Target, a peptidyl-prolyl cis-trans isomerase: MSFNRRSSPLQSPSLRYSSQSQIQHQNFNDKMADASQAWEERWSKSRNRAYYFNRTTGESLWDKPAGVEVKGSANGPQSVRASHLLVKHRESRRPSSWREENITRTKEEAHKKIAAFRERIVSGETDLATLAQTESDCSSAKRGGDLGQFGRGQMQPPFENAAFALQVGELSQPVESDSGVHLILRTA

Starting minibinder: QATIEELDKFLVKNLGFFPGMVQILVDYEKKSAKELLDDIYDVVGGVSEEEEKEYERELKEFLKSKQ

A model of the two together, with the target as the first chain:
């Protein structure tokens, strides 16, 4: 039995030789010199390892490029602050919450609810904190889903991996854990 | 009754949780050891059934000691 299941689905945003950011033009020597200082370390969720991303060229490499300075050389931030909205389902570890004593919705129904909530947040109709106060199956709902600051090794692995992969202000795609289906907003 | 500060210190020192995790708990003084851990485990990574039973027993004894 393993609690270190990877987030599904397996998606690598830029682990091939070219980025989806569409940096397609060949550049002459002066952009190569500028690009040598644009490398940063990022975390690949699909491969569970660090990789190196060039912000100027969009190139991704598994190995640190020789002779260049890499910003953020640790495995991402040491800690993050995040909020979440949790929708439980009948297969959740504990299918009960302050909202509903016996949660009977299916996992598929939970995903549909999370997707609808995500659309409302992304459109600007509402925000995660406001929705979480009424819709989240986690006790953090009363705090707008705010979980405070945490480091690695402290949250459920799928939750942790998703939260540490976000930039500040970024809202996640749906994230499954043993608790249910989450939307995660990194706030610091 | 345990204060929130006493509960935080106990969870950190004895159960290995992170400082300030108690801020997610609501109405903690009205909840049993099991209810508190259930709320915590909605967020924090789960542990084995053996560990859950041991942590519940330890937390129950701690809460009882503060009555």
């Amino acid at each position: 039995m393993s609690f270190n299941r990877r987030s599904s689905p397996l998606q690598s945003p830029s682990l091939r030789y070219s980025s989806q950011s569409q940096i397609q033009h060949q550049n002459f020597n002066d952009k190569m010199a500028d690009a040598s200082q644009a490398w940063e370390e990022r975390w690949s969720k699909s491969r569970n390892r660090a990789y190196y991303f060039n912000r100027t060229t969009g190139e991704s490499l598994w190995d640190k490029p020789a002779g260049v300075e890499v910003k953020g050389s640790a495995n991402g931030p040491q800690s993050v602050r995040a909020s979440h909205l949790l929708v439980k389902h009948r297969e959740s570890r504990r299918p009960s919450s302050w909202r509903e004593e016996n949660i009977t919705r299916t996992k598929e129904e939970a995903h549909k609810k999370i997707a609808a909530f995500r659309e409302r947040i992304v459109s600007g109709e509402t925000d995660l904190a406001t929705l979480a106060q009424t819709e989240s199956d986690c006790s953090s709902a009363k705090r707008g889903g705010d979980l405070g600051q945490f480091g690695r090794g402290q949250m459920q692995p799928p939750f942790e991996n998703a939260a540490f992969a976000l930039q500040v202000g970024e809202l996640s795609q749906p994230v499954e854990s043993d608790s249910g289906v989450h939307l995660i907003l990194r706030t610091a | 009754q345990a204060t929130i500060e006493e509960l935080d210190k106990f969870l950190v020192k004895n159960l290995g949780f992170f400082p300030g995790m108690v801020q997610i708990l609501v109405d903690y003084e009205k909840k049993s050891a099991k209810e508190l851990l259930d709320d915590i485990y909605d967020v924090v990574g789960g542990v084995s059934e053996e560990e859950e039973k041991e942590y519940e027993r330890e937390l129950k004894e701690f809460l009882k000691s503060k009555q």

The target's site offers positive charges (Lys88, Arg93, Arg94, Lys142, Arg143), a hydrophobic patch (Leu147, Phe150, Met155) and polar residues such as Ser139, Gln154, Gln156 and Ser179. The binder has 67 residues, so higher numbers always belong to the target. Every structure and outcome here, however plausible, is computed rather than measured. Each candidate makes one change to the parent sequence, the best binder so far.

## Candidate 1: D38S

Q: Asp38, in the binder's second helix, rests against Arg94. How does D38S compare with the parent sequence in affinity?

A: It is predicted to match closely and is not kept. Serine still touches Arg94, suggesting that the charge is dispensable, though Asp42 loses its hydrogen bond to Gln156.

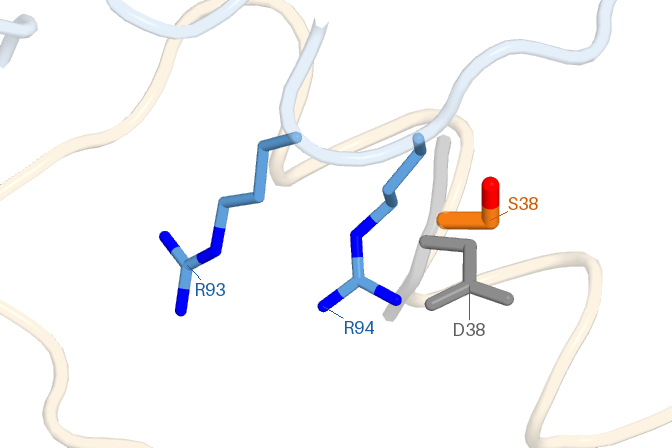
D38S beside target Arg93 and Arg94, with the old side chain gray, the new one orange and target residues blue. Dashes in these pictures mark polar contacts in a single prediction; the text goes by what most predictions agree on, which may be fewer bonds.

## Candidate 2: V43R

Q: Val43, in the same helix, contacts Leu147 and Met155 and shares a backbone hydrogen bond with Gln156. Does V43R favor or disfavor binding?

A: It strongly disfavors predicted binding. No reliable pose emerges, but a long, charged side chain probably suits this hydrophobic patch poorly.

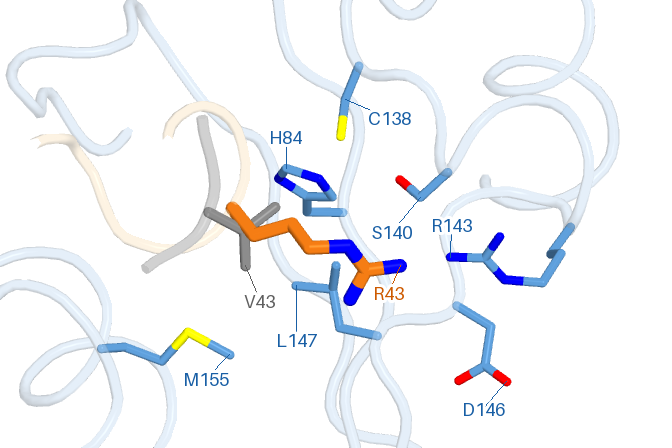
V43R with target Cys138, Leu147 and Met155.

## Candidate 3: I24R

Q: Ile24, in a binder loop, leans on Leu147. What would you expect I24R to do to binding strength?

A: Probably weaken it. The modelled placement is uncertain, though a charge seems a poor partner for leucine.

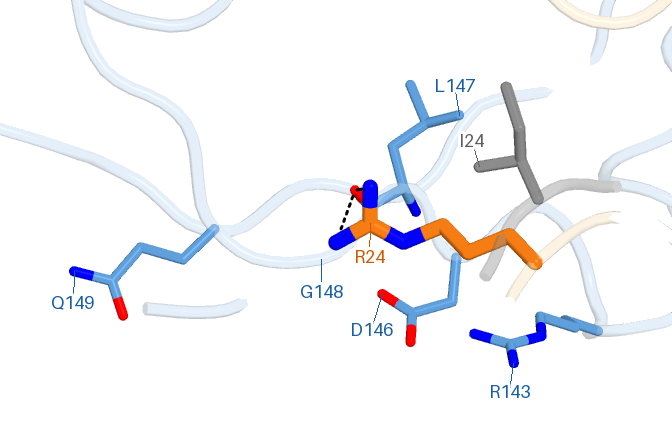
I24R with target Arg143, Asp146 and Leu147.

## Candidate 4: V12S

Q: Val12, in the binder's first helix, has no consistent target contact. How does V12S compare with the parent sequence?

A: It is predicted to outperform it and is carried forward. Serine makes no lasting contact either, so the interface does not explain the gain.

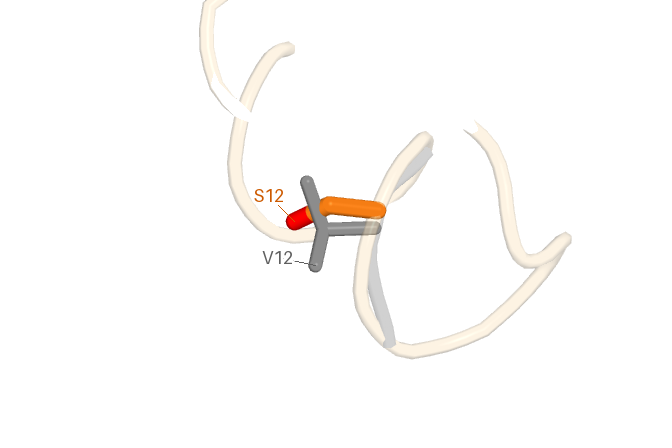
V12S, with the old binder laid onto the new pose and no target residue near enough to draw.

## Candidate 5: V43F

Q: The binder's Val43 still sits against Leu147 and Met155. Does V43F help or hinder binding?

A: It hinders predicted binding. Phenylalanine keeps valine's contacts and adds Cys138, while Ile24 reaches Ser140. The ring may nevertheless be too bulky to fit comfortably.

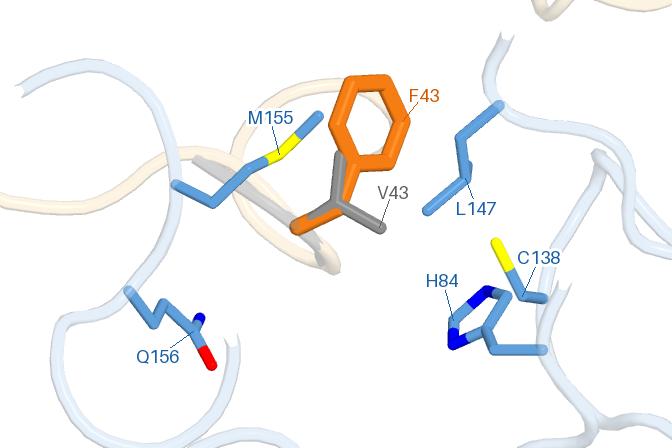
V43F with target Cys138, Leu147, Met155 and Gln156.

## Candidate 6: Y41E

Q: Tyr41, in the second helix, lies against Arg93 and has a backbone hydrogen bond to Gln156. What might Y41E do to binding?

A: Weaken it greatly, by prediction. The binder shifts, Glu41 trades those contacts for a backbone hydrogen bond to Ser179, and Glu52 loses its salt bridge to Arg93. The ring probably gives that arginine a flat surface that an opposite charge cannot replace.

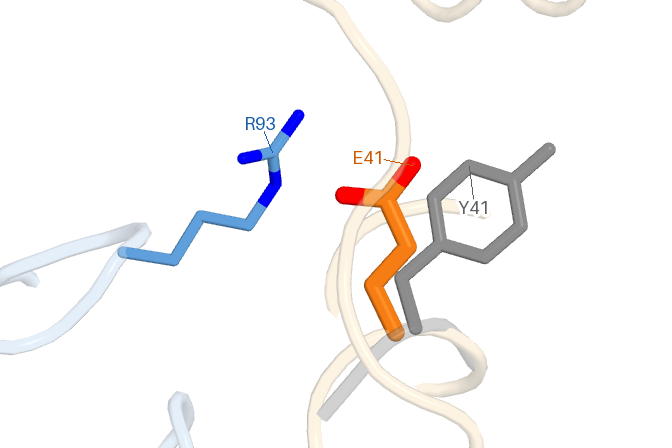
Y41E beside target Arg93.

## Candidate 7: D42Y

Q: Neighboring Asp42 forms salt bridges with Lys88 and Arg94 and backbone hydrogen bonds to Gln156 and Ser179. How does D42Y compare in affinity?

A: Its computed affinity falls far short, with no dependable pose. A bulky, neutral ring presumably cannot satisfy those positive charges.

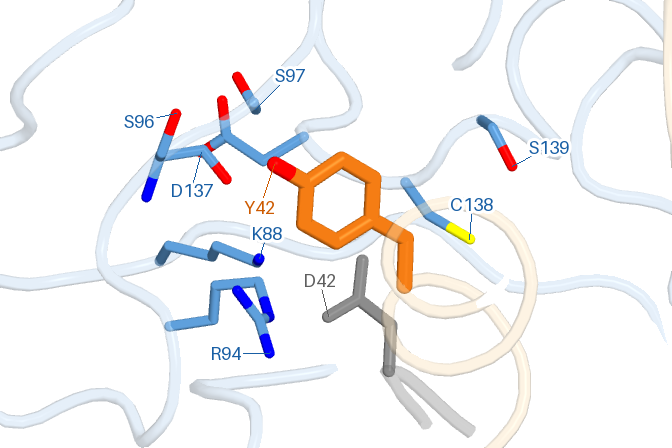
D42Y with target Lys88, Arg94 and Ser139.

## Candidate 8: D27E

Q: The binder's loop residue Asp27 only grazes Lys142. Does D27E favor or disfavor binding?

A: It does neither in the prediction, so aspartate stays. The longer glutamate forms a salt bridge with Lys142, but the pose moves, Tyr41 loses its hydrogen bond to Gln156, and Val43's bond there rearranges. Gains and losses may cancel.

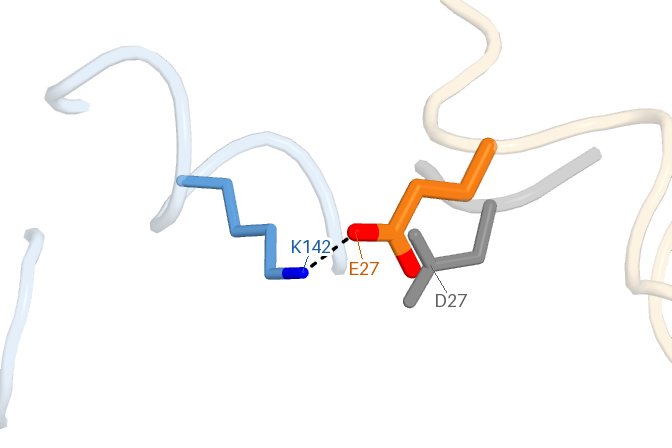
D27E beside target Lys142.

## Candidate 9: F17K

Q: Phe17, in a binder loop, has no persistent target contact. What, if anything, should F17K do to binding?

A: It is expected to weaken it. Lysine gains no steady contact, leaving the result unexplained. Perhaps phenylalanine supports the binder's own fold.

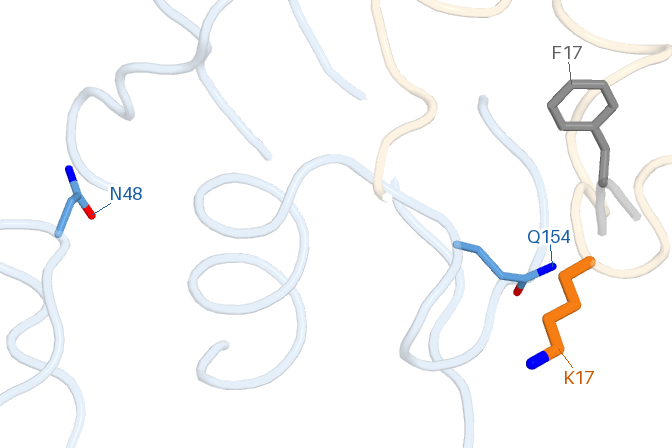
F17K with target Asn48 and Gln154.

## Candidate 10: I24Q

Q: The binder's Ile24 presses on Leu147. How does I24Q measure up to the parent sequence?

A: It is predicted to fall far short. Yet glutamine still touches Leu147, hydrogen-bonds to its backbone and adds a backbone hydrogen bond to Arg143, while Asp42 reaches Leu86. Burying a polar amide may cost more than these bonds repay.

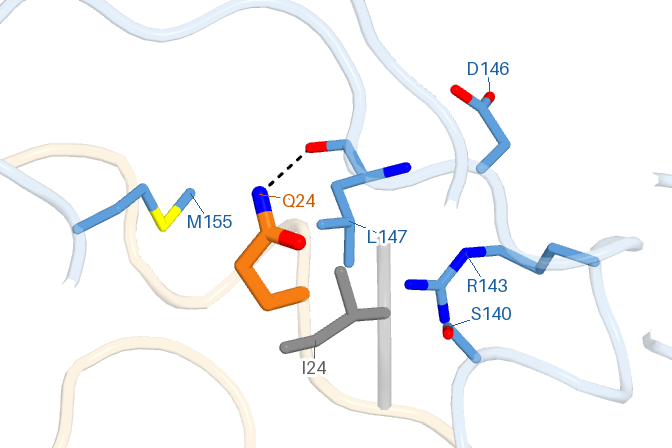
I24Q with target Ser140, Arg143 and Leu147.

## Candidate 11: Q23L

Q: Gln23, in the same loop, makes a backbone hydrogen bond to Arg143. Is Q23L favorable or unfavorable?

A: It favors predicted binding and joins V12S in the parent sequence. Leucine packs against Arg143 in place of that bond, and Ile24 gains contact with Ser140. A nonpolar surface probably suits arginine's hydrocarbon stem.

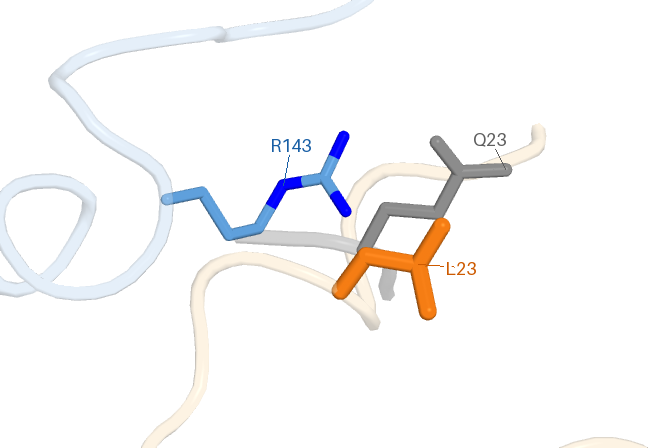
Q23L beside target Arg143.

## Candidate 12: V43Y

Q: The binder's Val43 touches Leu147 and Met155 and pairs with Gln156's backbone. What would you expect from V43Y?

A: Much weaker predicted binding, without a trustworthy pose. As with arginine and phenylalanine, size is the likely problem, and the hydroxyl may add a penalty for burial.

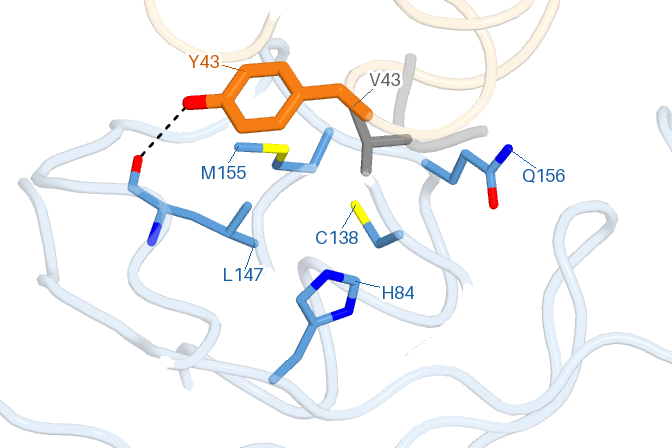
V43Y with target Leu147, Met155 and Gln156.

## Candidate 13: F18Y

Q: The binder's loop residue Phe18 nestles against Phe150, Gln154 and Met155. How does F18Y compare with the parent sequence?

A: It is computed to outperform it and is kept. Tyrosine preserves those contacts and hydrogen-bonds to Leu147's backbone, plausibly anchoring the ring through its hydroxyl. The pose shifts too: Val44 takes over backbone pairing with Gln156 from Val43, while Tyr41 loses its bond to Gln156 and Gly45 its bond to Gln154.

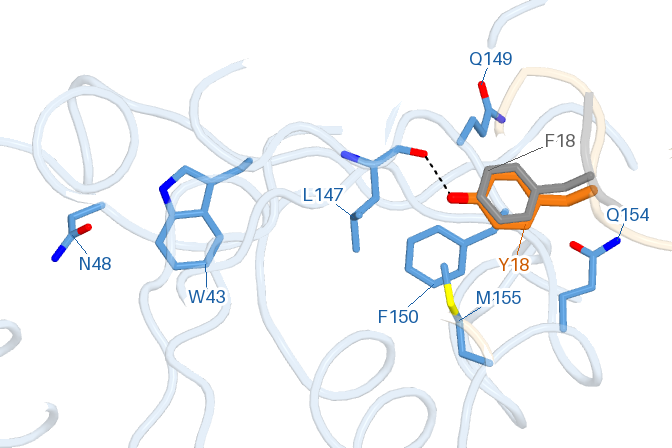
F18Y with target Leu147, Phe150, Gln154 and Met155.

## Candidate 14: V44G

Q: Val44, in the second helix, now pairs with Gln156's backbone. Does V44G favor or disfavor binding?

A: It sharply disfavors modelled binding. Glycine merely brushes Gln154, Met155 and Gln156. Tyr41 and Val43 regain their earlier bonds to Gln156, but Asp42 loses its own. Glycine's flexibility may loosen this segment.

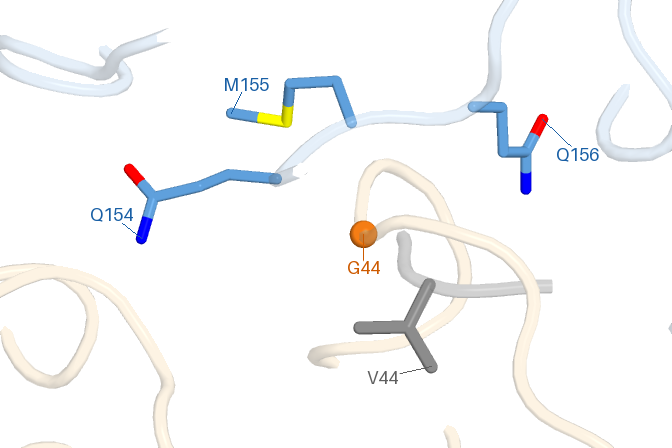
V44G with target Gln154, Met155 and Gln156.

## Candidate 15: D38E

Q: The binder's Asp38 still lies against Arg94. What would D38E do to binding strength?

A: Probably nothing, by prediction, and it is not adopted. Glutamate keeps that contact and adds a salt bridge with Arg93. Since serine also makes little difference, charge here seems to matter little.

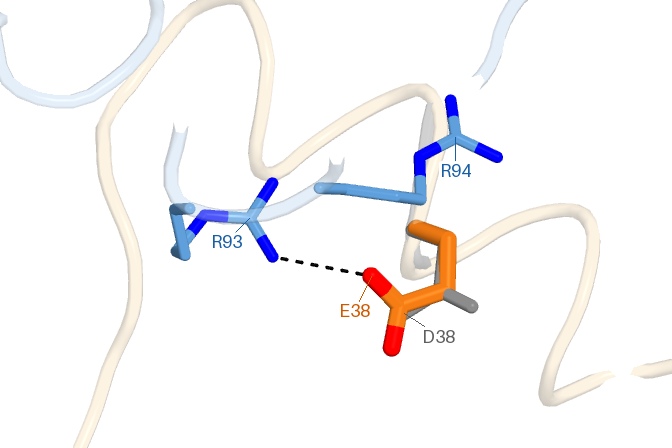
D38E beside target Arg93 and Arg94.

## Candidate 16: I24V

Q: The binder's Ile24 now contacts Ser140 and Leu147, with a backbone hydrogen bond to Ser139. How does I24V compare in affinity?

A: The prediction is a close match, so isoleucine stays. Valine retains these contacts, while Val44 gains Met155 and Asp42 loses its bond to Gln156. A smaller branched, nonpolar side chain apparently suffices.

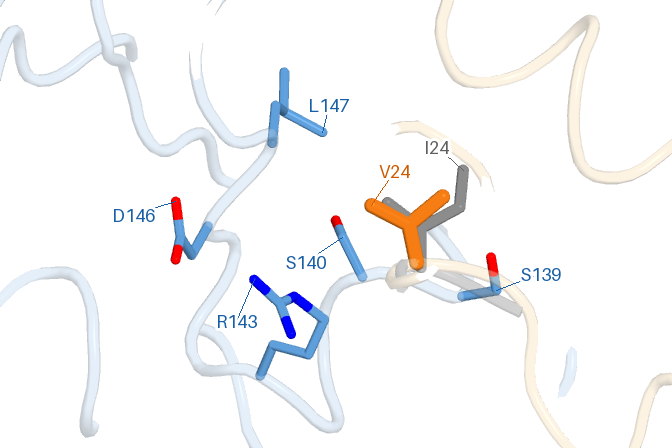
I24V with target Ser139, Ser140 and Leu147.

## Candidate 17: L23T

Q: The binder's Leu23 rests on Arg143. Does L23T help or hinder binding?

A: It is predicted to do neither, and leucine remains. Threonine both packs against Arg143 and makes a backbone hydrogen bond to it. Gly16 and Tyr18 gain bonds to Gln154, and Tyr41 to Gln156, while Val44 loses its backbone pairing. The packing that leucine and threonine share may be what counts.

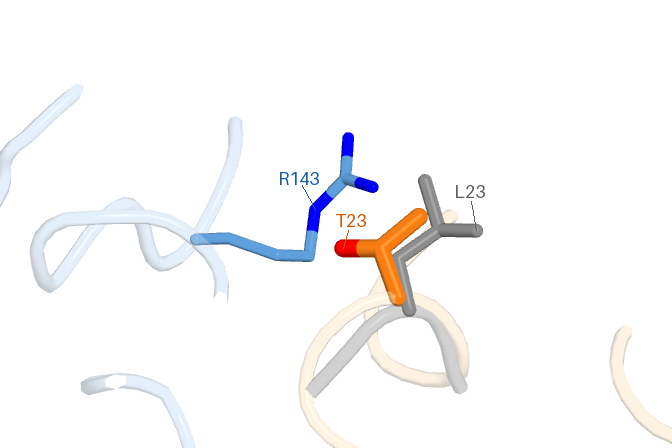
L23T beside target Arg143.

## The resulting design

The best design carries V12S/F18Y/Q23L. It is predicted to bind far better than the start, with a confidently modelled interface.

Its sequence: QATIEELDKFLSKNLGFYPGMVLILVDYEKKSAKELLDDIYDVVGGVSEEEEKEYERELKEFLKSKQ

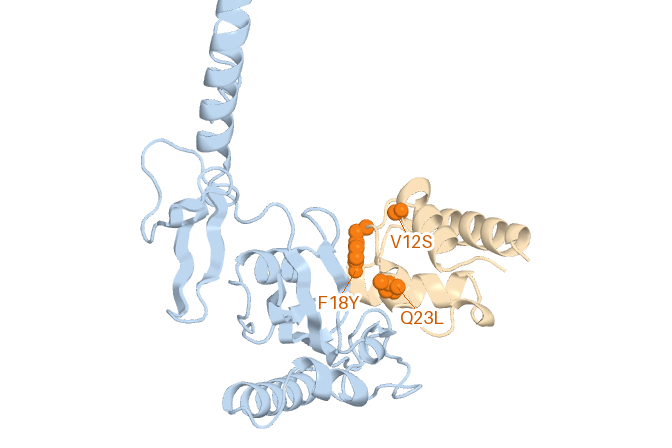
The final complex, with the target pale blue, the binder pale orange and side chains that differ from the start as orange spheres.

## What this target wants

In the binder's loop, the predictions favor tyrosine at 18, covering Phe150 and Met155 while bonding to Leu147's backbone. Position 23 takes leucine or threonine against Arg143, and position 24 takes isoleucine or valine against Leu147.

In the second helix, they favor Tyr41's ring against Arg93, Asp42's negative charge beside Lys88 and Arg94, a compact Val43 on the hydrophobic patch, and Val44 pairing with Gln156's backbone. Serine at 12 and phenylalanine at 17 are preferred for reasons the contacts do not reveal.

Added salt bridges at 27 and 38 bring no clear computed gain. The predictions argue against large residues at 43, arginine or glutamine at 24, glutamate at 41, tyrosine at 42 and glycine at 44.